Side-chain replacements in a minibinder against a Peptidase C51 domain-containing protein

A loop histidine stood out in the binding site of the target, a Peptidase C51 domain-containing protein from Pseudomonadota. In the starting design, a 74-residue minibinder, the third helix lay against this histidine and the residues around it. All structures and outcomes described here were computed, and none was tested by experiment.

Target sequence: MRKILVAAAVLSAFVSSAAEARSHHRHRHYAHSGRPAAWCGWYMRTQVGSDPGPQYNLARSWARYGSNAGGPSIGTIVVWRHHVGKIVGQQNGQWIVQSGNDGHGVRARPRSLAGAIAFRNAYASF

Starting binder sequence: NEELEMELMDEFAKELRKAVSPDFDEEDIEKFIDGFRERNKKRMESWSEEEKQLFKDMMTDAAIHILEDFMESQ

The predicted pose of the binder on its target:
Amino acid sequence: MRKILVAAAVLSAFVSSAAEARSHHRHRHYAHSGRPAAWCGWYMRTQVGSDPGPQYNLARSWARYGSNAGGPSIGTIVVWRHHVGKIVGQQNGQWIVQSGNDGHGVRARPRSLAGAIAFRNAYASF
Amino acid sequence: NEELEMELMDEFAKELRKAVSPDFDEEDIEKFIDGFRERNKKRMESWSEEEKQLFKDMMTDAAIHILEDFMESQ
């Protein structure tokens, strides 16, 4: 359990800066599935070209998705033990990561990649 | 089965959001998960051990995000 909360401490370090972009909505087109309570993995399922299935609601499952990127680069999926996102930019020496369940919505903001367990290329660009 | 999983996760999330506090720590999360699993074990009794472990892992992901949201809002 302590190892799991190390990711919480890392996530807490993300508090700085960018204006929060709230996801105001459950995804309206999912009549009976709804957005799960832990939805960063689910969000990534909606972003990649072909939905890899419900086991990818678990953030760390993304460490086995696609192919090994060998490190961070724009367009790659970054995976932590309890969070997952896409690297969408780099500014002022900081990686910009877009992810769901970032506060109350989807945000693209600076994030430390400390504690990342994998960097993955999706099967198709997204 | 998927419908039950989502129902349980929603119930867990609602209960945890009511319980979090500024001094909530790793042990509190573990106890909360274990308590929830015990109170609802009959509803999950037909699940395989693999399914139960996956669900426990999902509860942990949810708990981490819920705690993060709470701390950010303070």

Each round altered the running best, initially the starting design, and was judged against it.

Round 1 combined D57→Y and E72→Q. Binder D57 had rested on target L58 and formed a salt bridge with target R60, while binder E72 had paired with target R107. The variant was predicted to associate far less readily than the running best. It could not be placed reliably on the target. Losing the negative charges opposite the arginines was a likely cause, although the replacements could not be judged separately.

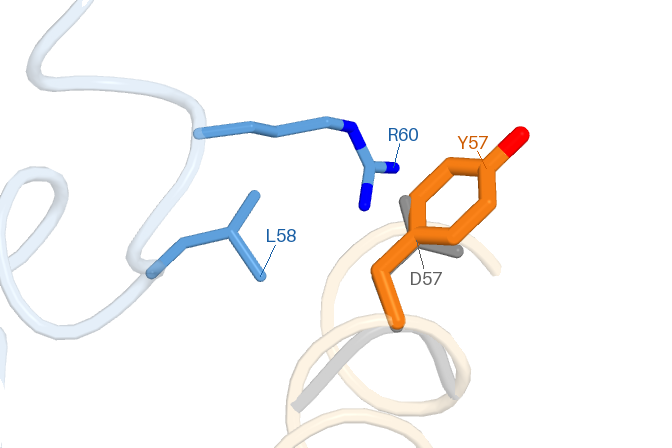
D57→Y overlaid on the earlier pose near target L58 and R60, with the old side chain gray, the new one orange and target residues blue. In every panel, a dashed line is a polar contact in that particular model; the text follows the consensus of the predictions, so the two can differ.

Round 2 altered the binder by M9→L and E26→W. M9, in the first helix, had grazed target A37, and E26, in the second, had lain against target R2. The predicted grip on the target was loosened. L9 brushed target P36, A37 and A38, W26 lay on target R2, K3 and I4, and binder E2 reached target P54. These added contacts did not explain the decline.

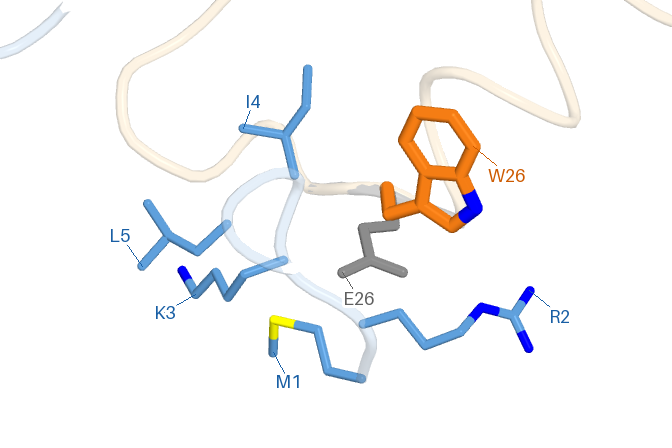
E26→W beside target residues M1 through L5.

Round 3 tested E72→F at the binder glutamate that paired with target R107. Applied to this binder, the replacement was predicted to be detrimental to binding. No dependable bound arrangement emerged. An aromatic ring can stack on arginine, but here it apparently could not substitute for a charge pair.

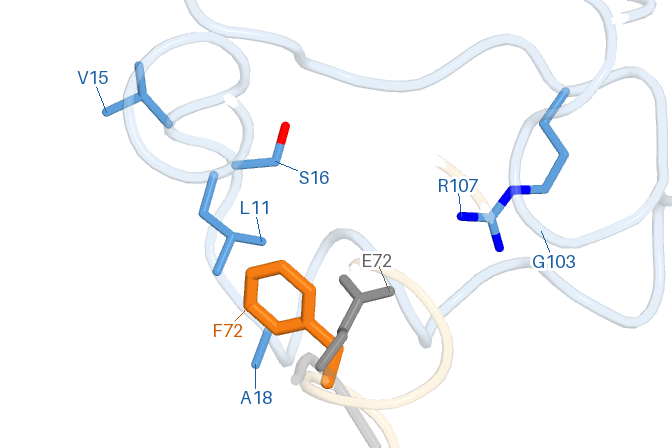
E72→F with target L11, V15, S16, A18, G103 and R107.

Round 4 made E72→L, exchanging the same partner of target R107 for an aliphatic side chain. The modelled bond with the target was weaker than in the running best. The binder's placement was again uncertain. Leucine offers neither charge nor side-chain hydrogen bonding, which probably made it a poor match for arginine.

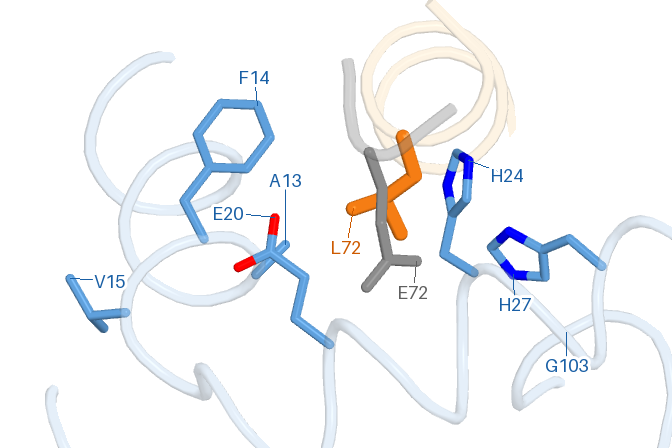
E72→L with target A13, F14, V15, E20, H24, H27 and G103.

Round 5 paired M58→F with E72→Q. Binder M58 had nestled against target N57 and L58, and binder E72 had bridged to target R107. For predicted binding, the pair was strongly detrimental. The complex was too uncertain for contacts to be read. Glutamine keeps the shape of glutamate without its charge, and a rigid ring may fit poorly where flexible methionine sat, so either change could have contributed.

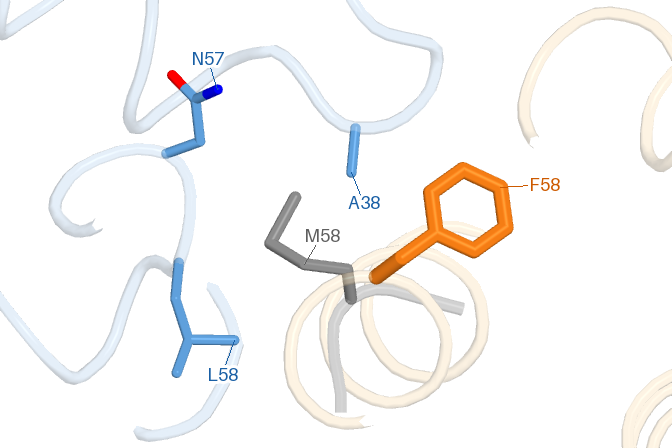
M58→F overlaid on the earlier pose near target A38, N57 and L58.

Round 6 introduced D57→N and M58→R. Both original binder residues had touched target L58, with D57 also engaging target R60 and M58 meeting target N57. According to the prediction, the pair made the binder much worse at holding the target. No trustworthy pose resulted. Removing an acid and adding a base near target R60 plausibly turned attraction into repulsion.

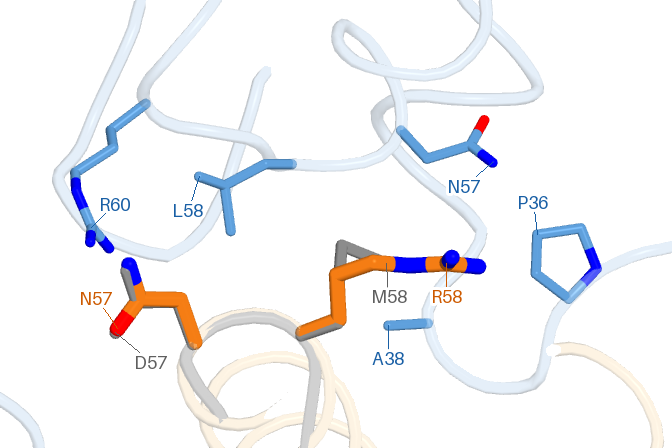
D57→N and M58→R overlaid on the earlier pose near target P36, A38, N57, L58 and R60.

Round 7 tested D69→H, where the binder aspartate had sat against target G103. The variant was expected to associate far less readily than the running best. Its position on the target remained unresolved. Contact with glycine means a close approach to the backbone, which may have suited a short acidic side chain better than an imidazole ring.

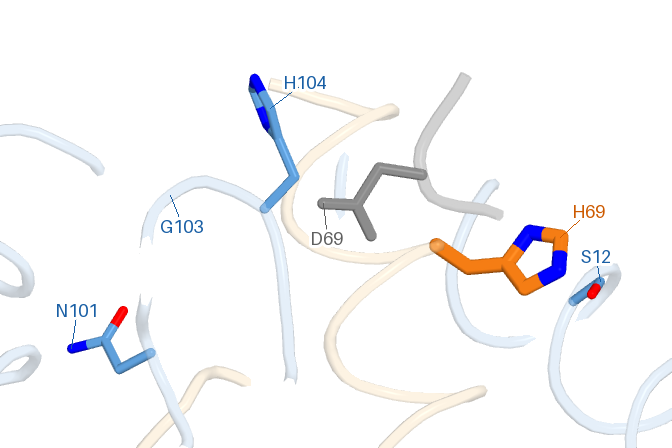
D69→H with target S12, N101, G103 and H104.

Round 8 altered the binder by D25→N, in a loop, and E27→K, in the second helix. Neither original residue had touched the target consistently. The computed grip was tightened, and this variant became the running best. N25 and K27 also made no lasting contact. Reducing the negative charge of a very acidic binder segment may have eased internal repulsion, but neither replacement was tested alone.

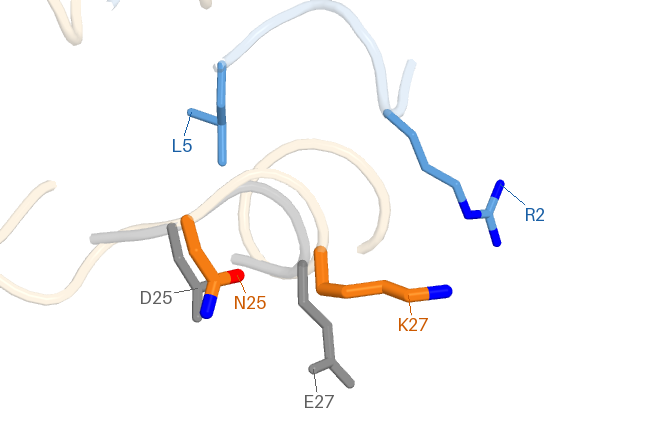
D25→N and E27→K with target R2 and L5.

Round 9 repeated E72→L on the new running best, where binder E72 still paired with target R107. Applied to this binder, the replacement was predicted to be highly detrimental to binding. The binder moved, and L72 found no stable partner. Together with rounds 3 and 4, this suggested that hydrophobic bulk could not stand in for the salt bridge.

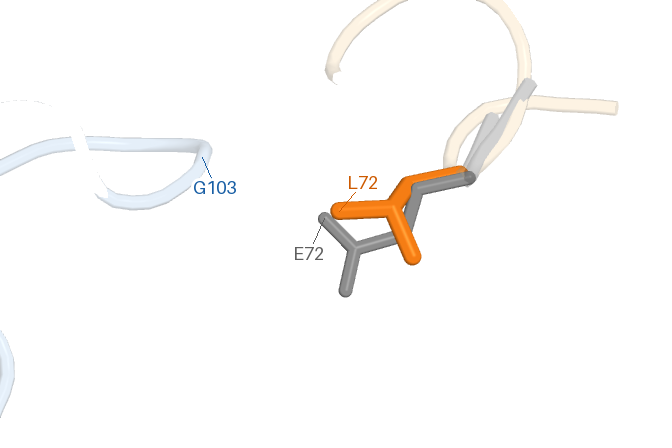
E72→L near target G103, with the earlier binder overlaid on the new pose.

Round 10 made E26→Y at a binder position that, in the running best, no longer had a persistent target contact. The predicted bond with the target was weaker than before. Y26 formed a hydrogen bond to the backbone of target A7, and the pose shifted. As in round 2, an aromatic residue here reached the target's N-terminal segment without benefit, possibly by drawing the binder out of a better position.

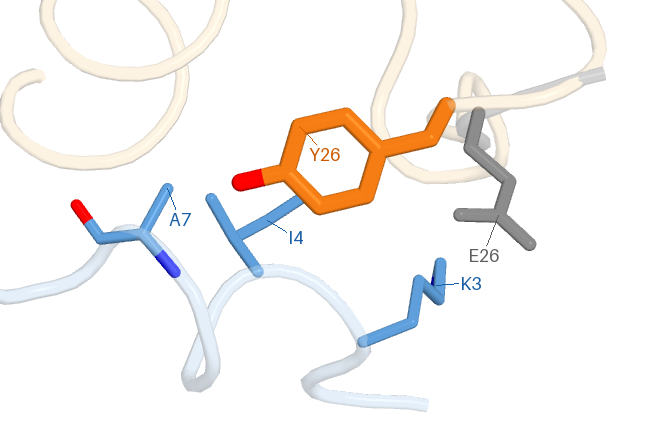
E26→Y near target K3, I4 and A7, with the earlier binder overlaid on the new pose.

Round 11 tested I29→M in the binder's second helix, where isoleucine had made no regular contact with the target. For modelled binding, the replacement was severely detrimental. M29 likewise found no partner, while the binder shifted and its M6 met target P36. The contacts did not account for the loss, though isoleucine may have supported the binder's own fold.

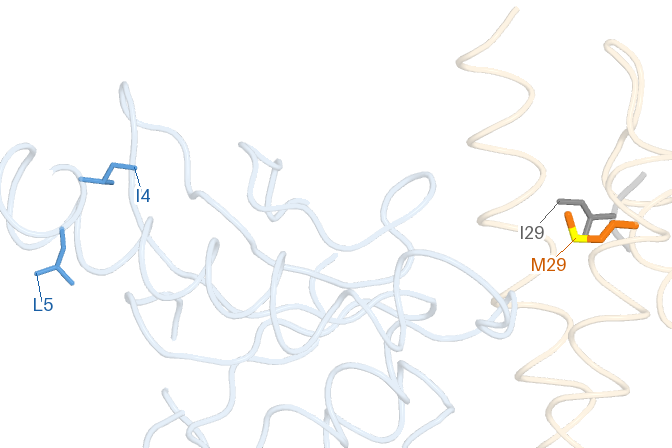
I29→M with target I4 and L5.

Round 12 made E26→M, again replacing the binder glutamate that lacked a steady partner. According to the prediction, this left the binder about as good at holding the target, and the running best was retained. M26 only skimmed target L5 in a shifted pose. A flexible chain was perhaps easier to accommodate here than an aromatic ring.

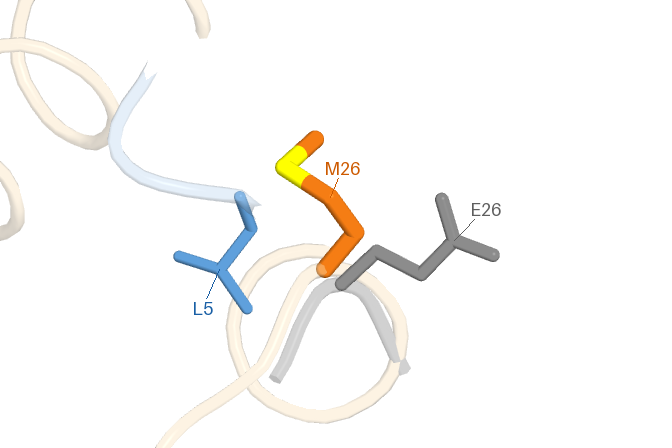
E26→M near target L5, with the earlier binder overlaid on the new pose.

Round 13 tested D69→G, removing the binder side chain that lay against target G103. The variant was predicted to associate much less readily than the running best. G69 made only glancing contact with target G103 and H104. As the pose shifted, binder H65 gained a hydrogen bond to target N101, and binder D57 lost its packing against target R60. Glycine tends to destabilize helices, and since histidine also fared poorly, the size or charge of aspartate probably mattered too.

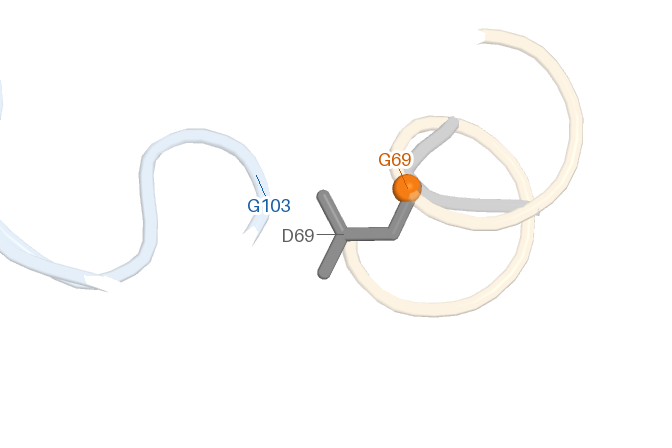
D69→G near target G103, with the earlier binder overlaid on the new pose.

Round 14 altered the binder by D61→R. The aspartate had hydrogen-bonded to the backbone of target A59 and to target H82, the loop histidine, against which it also packed. The predicted grip was greatly loosened. No credible bound arrangement was obtained. A compact carboxylate accepts hydrogen bonds, whereas arginine is a long, positive donor and probably could not reproduce that geometry.

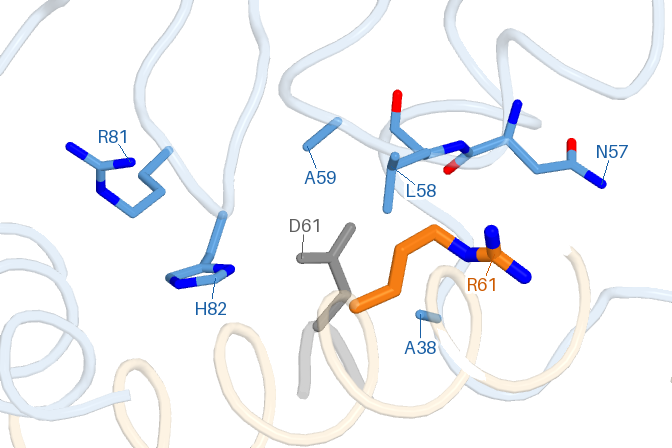
D61→R overlaid on the earlier pose near target A38, N57, L58, A59, R81 and H82.

Round 15 made W47→F in a binder loop, where tryptophan had no sustained contact with the target. Applied to this binder, the replacement was predicted to be beneficial for binding, and it was carried forward with N25 and K27. F47 also stayed off the interface, although the pose shifted. The smaller ring may have changed how the binder's helices settled, but no direct contact explained the gain.

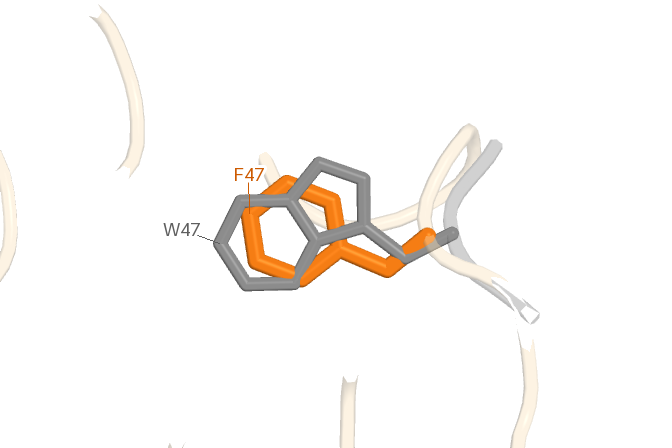
W47→F, with the earlier binder overlaid on the new pose and no target residue close enough to show.

Round 16 tested D57→E, lengthening the binder acid that lay against target L58 and R60 and formed a salt bridge with the latter. The modelled bond with the target was far weaker than in the running best. E57 kept those interactions, while the binder shifted and its E72 moved away from the like-charged target D102. The contacts thus gave no clear reason. Perhaps the extra methylene preserved the bridge only at the cost of a poorer overall fit.

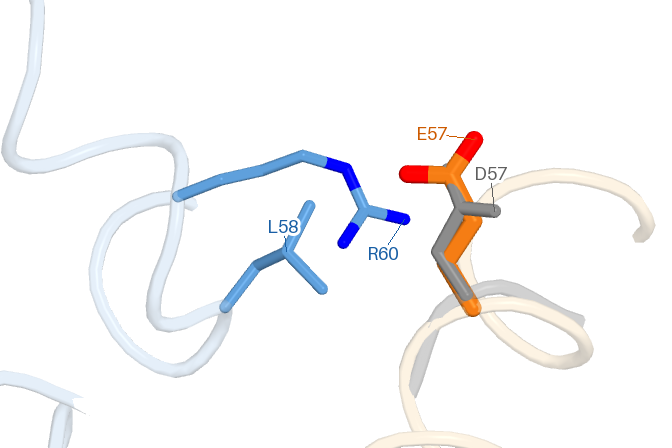
D57→E with target L58 and R60.

Round 17 combined H65→N and L67→F. Binder H65 had hydrogen-bonded to target H83 and rested on target C40 and N101, whereas binder L67 had no consistent target partner. For predicted binding, the pair was detrimental. The binder adopted a different pose, in which N65 hydrogen-bonded to target H83 and the backbone of target H82 and packed against H83. F67 remained unengaged. Either the loss of histidine's packing or the added bulk of phenylalanine could have been responsible.

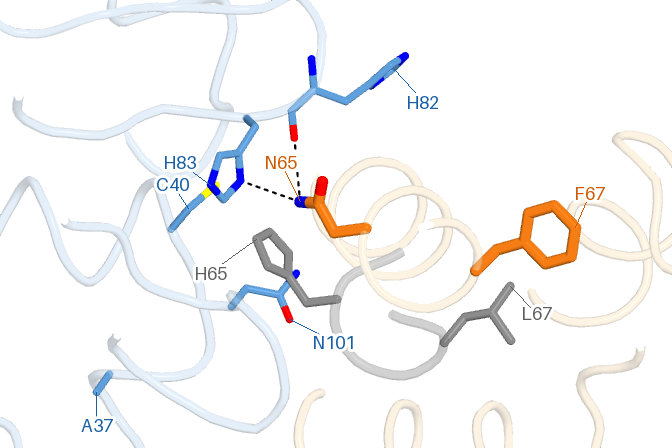
H65→N and L67→F with target A37, C40, H82, H83 and N101.

Round 18 made M59→Q in the binder's third helix, where methionine had not steadily touched the target. According to the prediction, this made the binder better at holding the target, and the variant became the running best. Q59 formed no lasting contact itself. In the shifted pose, however, binder M6 met target G34, binder M58 reached target P36, and binder E72 was no longer close to target D102. The benefit therefore seemed indirect, arising from how the binder was seated.

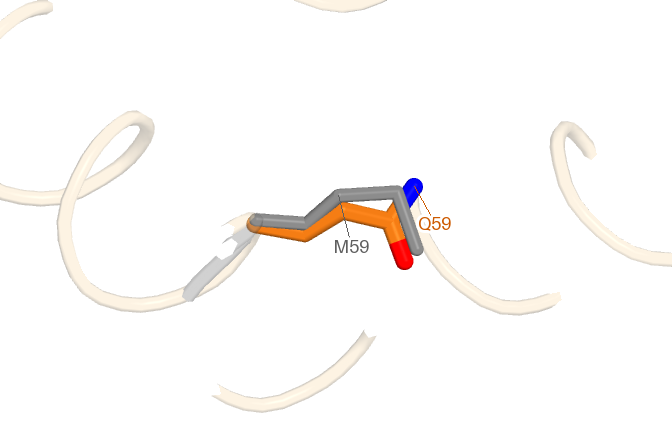
M59→Q, with the earlier binder overlaid on the new pose and no target residue near enough to draw.

The best design overall carried D25→N, E27→K, W47→F and M59→Q. It was predicted to bind far better than the starting design, and its interface was modelled with confidence.

Final binder sequence: NEELEMELMDEFAKELRKAVSPDFNEKDIEKFIDGFRERNKKRMESFSEEEKQLFKDMQTDAAIHILEDFMESQ

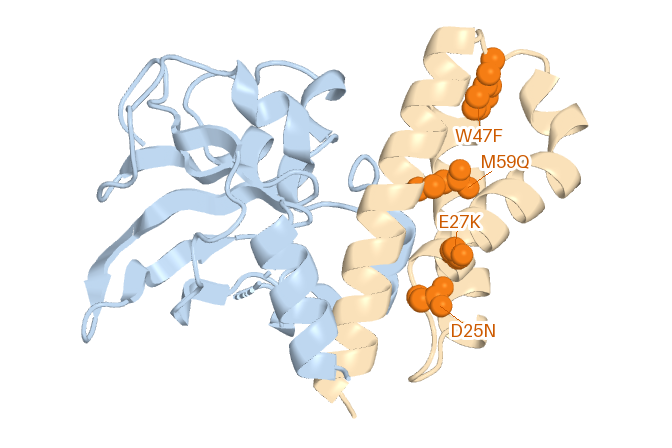
The whole final complex, with the target pale blue, the binder pale orange and the side chains that differ from the start as orange spheres.

The predictions favored a binder whose third helix presented well-placed acids to the target. Binder D57 paired with target R60, binder E72 paired with target R107, and binder D61 hydrogen-bonded to target H82 and the backbone of target A59. Aspartate was also preferred at binder position 69, although it was not among the final contacts. Around these acids, binder T60 and I64 lay against target H82, binder A62 met target A38, and binder H65 engaged target H83 and N101. Flexible methionines supplied further packing, binder M6 on target G34 and P36 and binder M58 on target P36, N57 and L58. These surrounding positions were never varied alone, so their requirements were less certain.

Away from the interface, the predictions favored N25 with K27, phenylalanine at 47, glutamine at 59 and the original isoleucine at 29 of the binder. They disfavored hydrophobic residues at binder position 72, arginine at 61, histidine or glycine at 69, and even a longer acid at 57. Aromatic residues at binder position 26 added contacts without improving predicted binding. The favored design kept the target-facing side chains of the third helix intact and differed only at positions without steady target contact.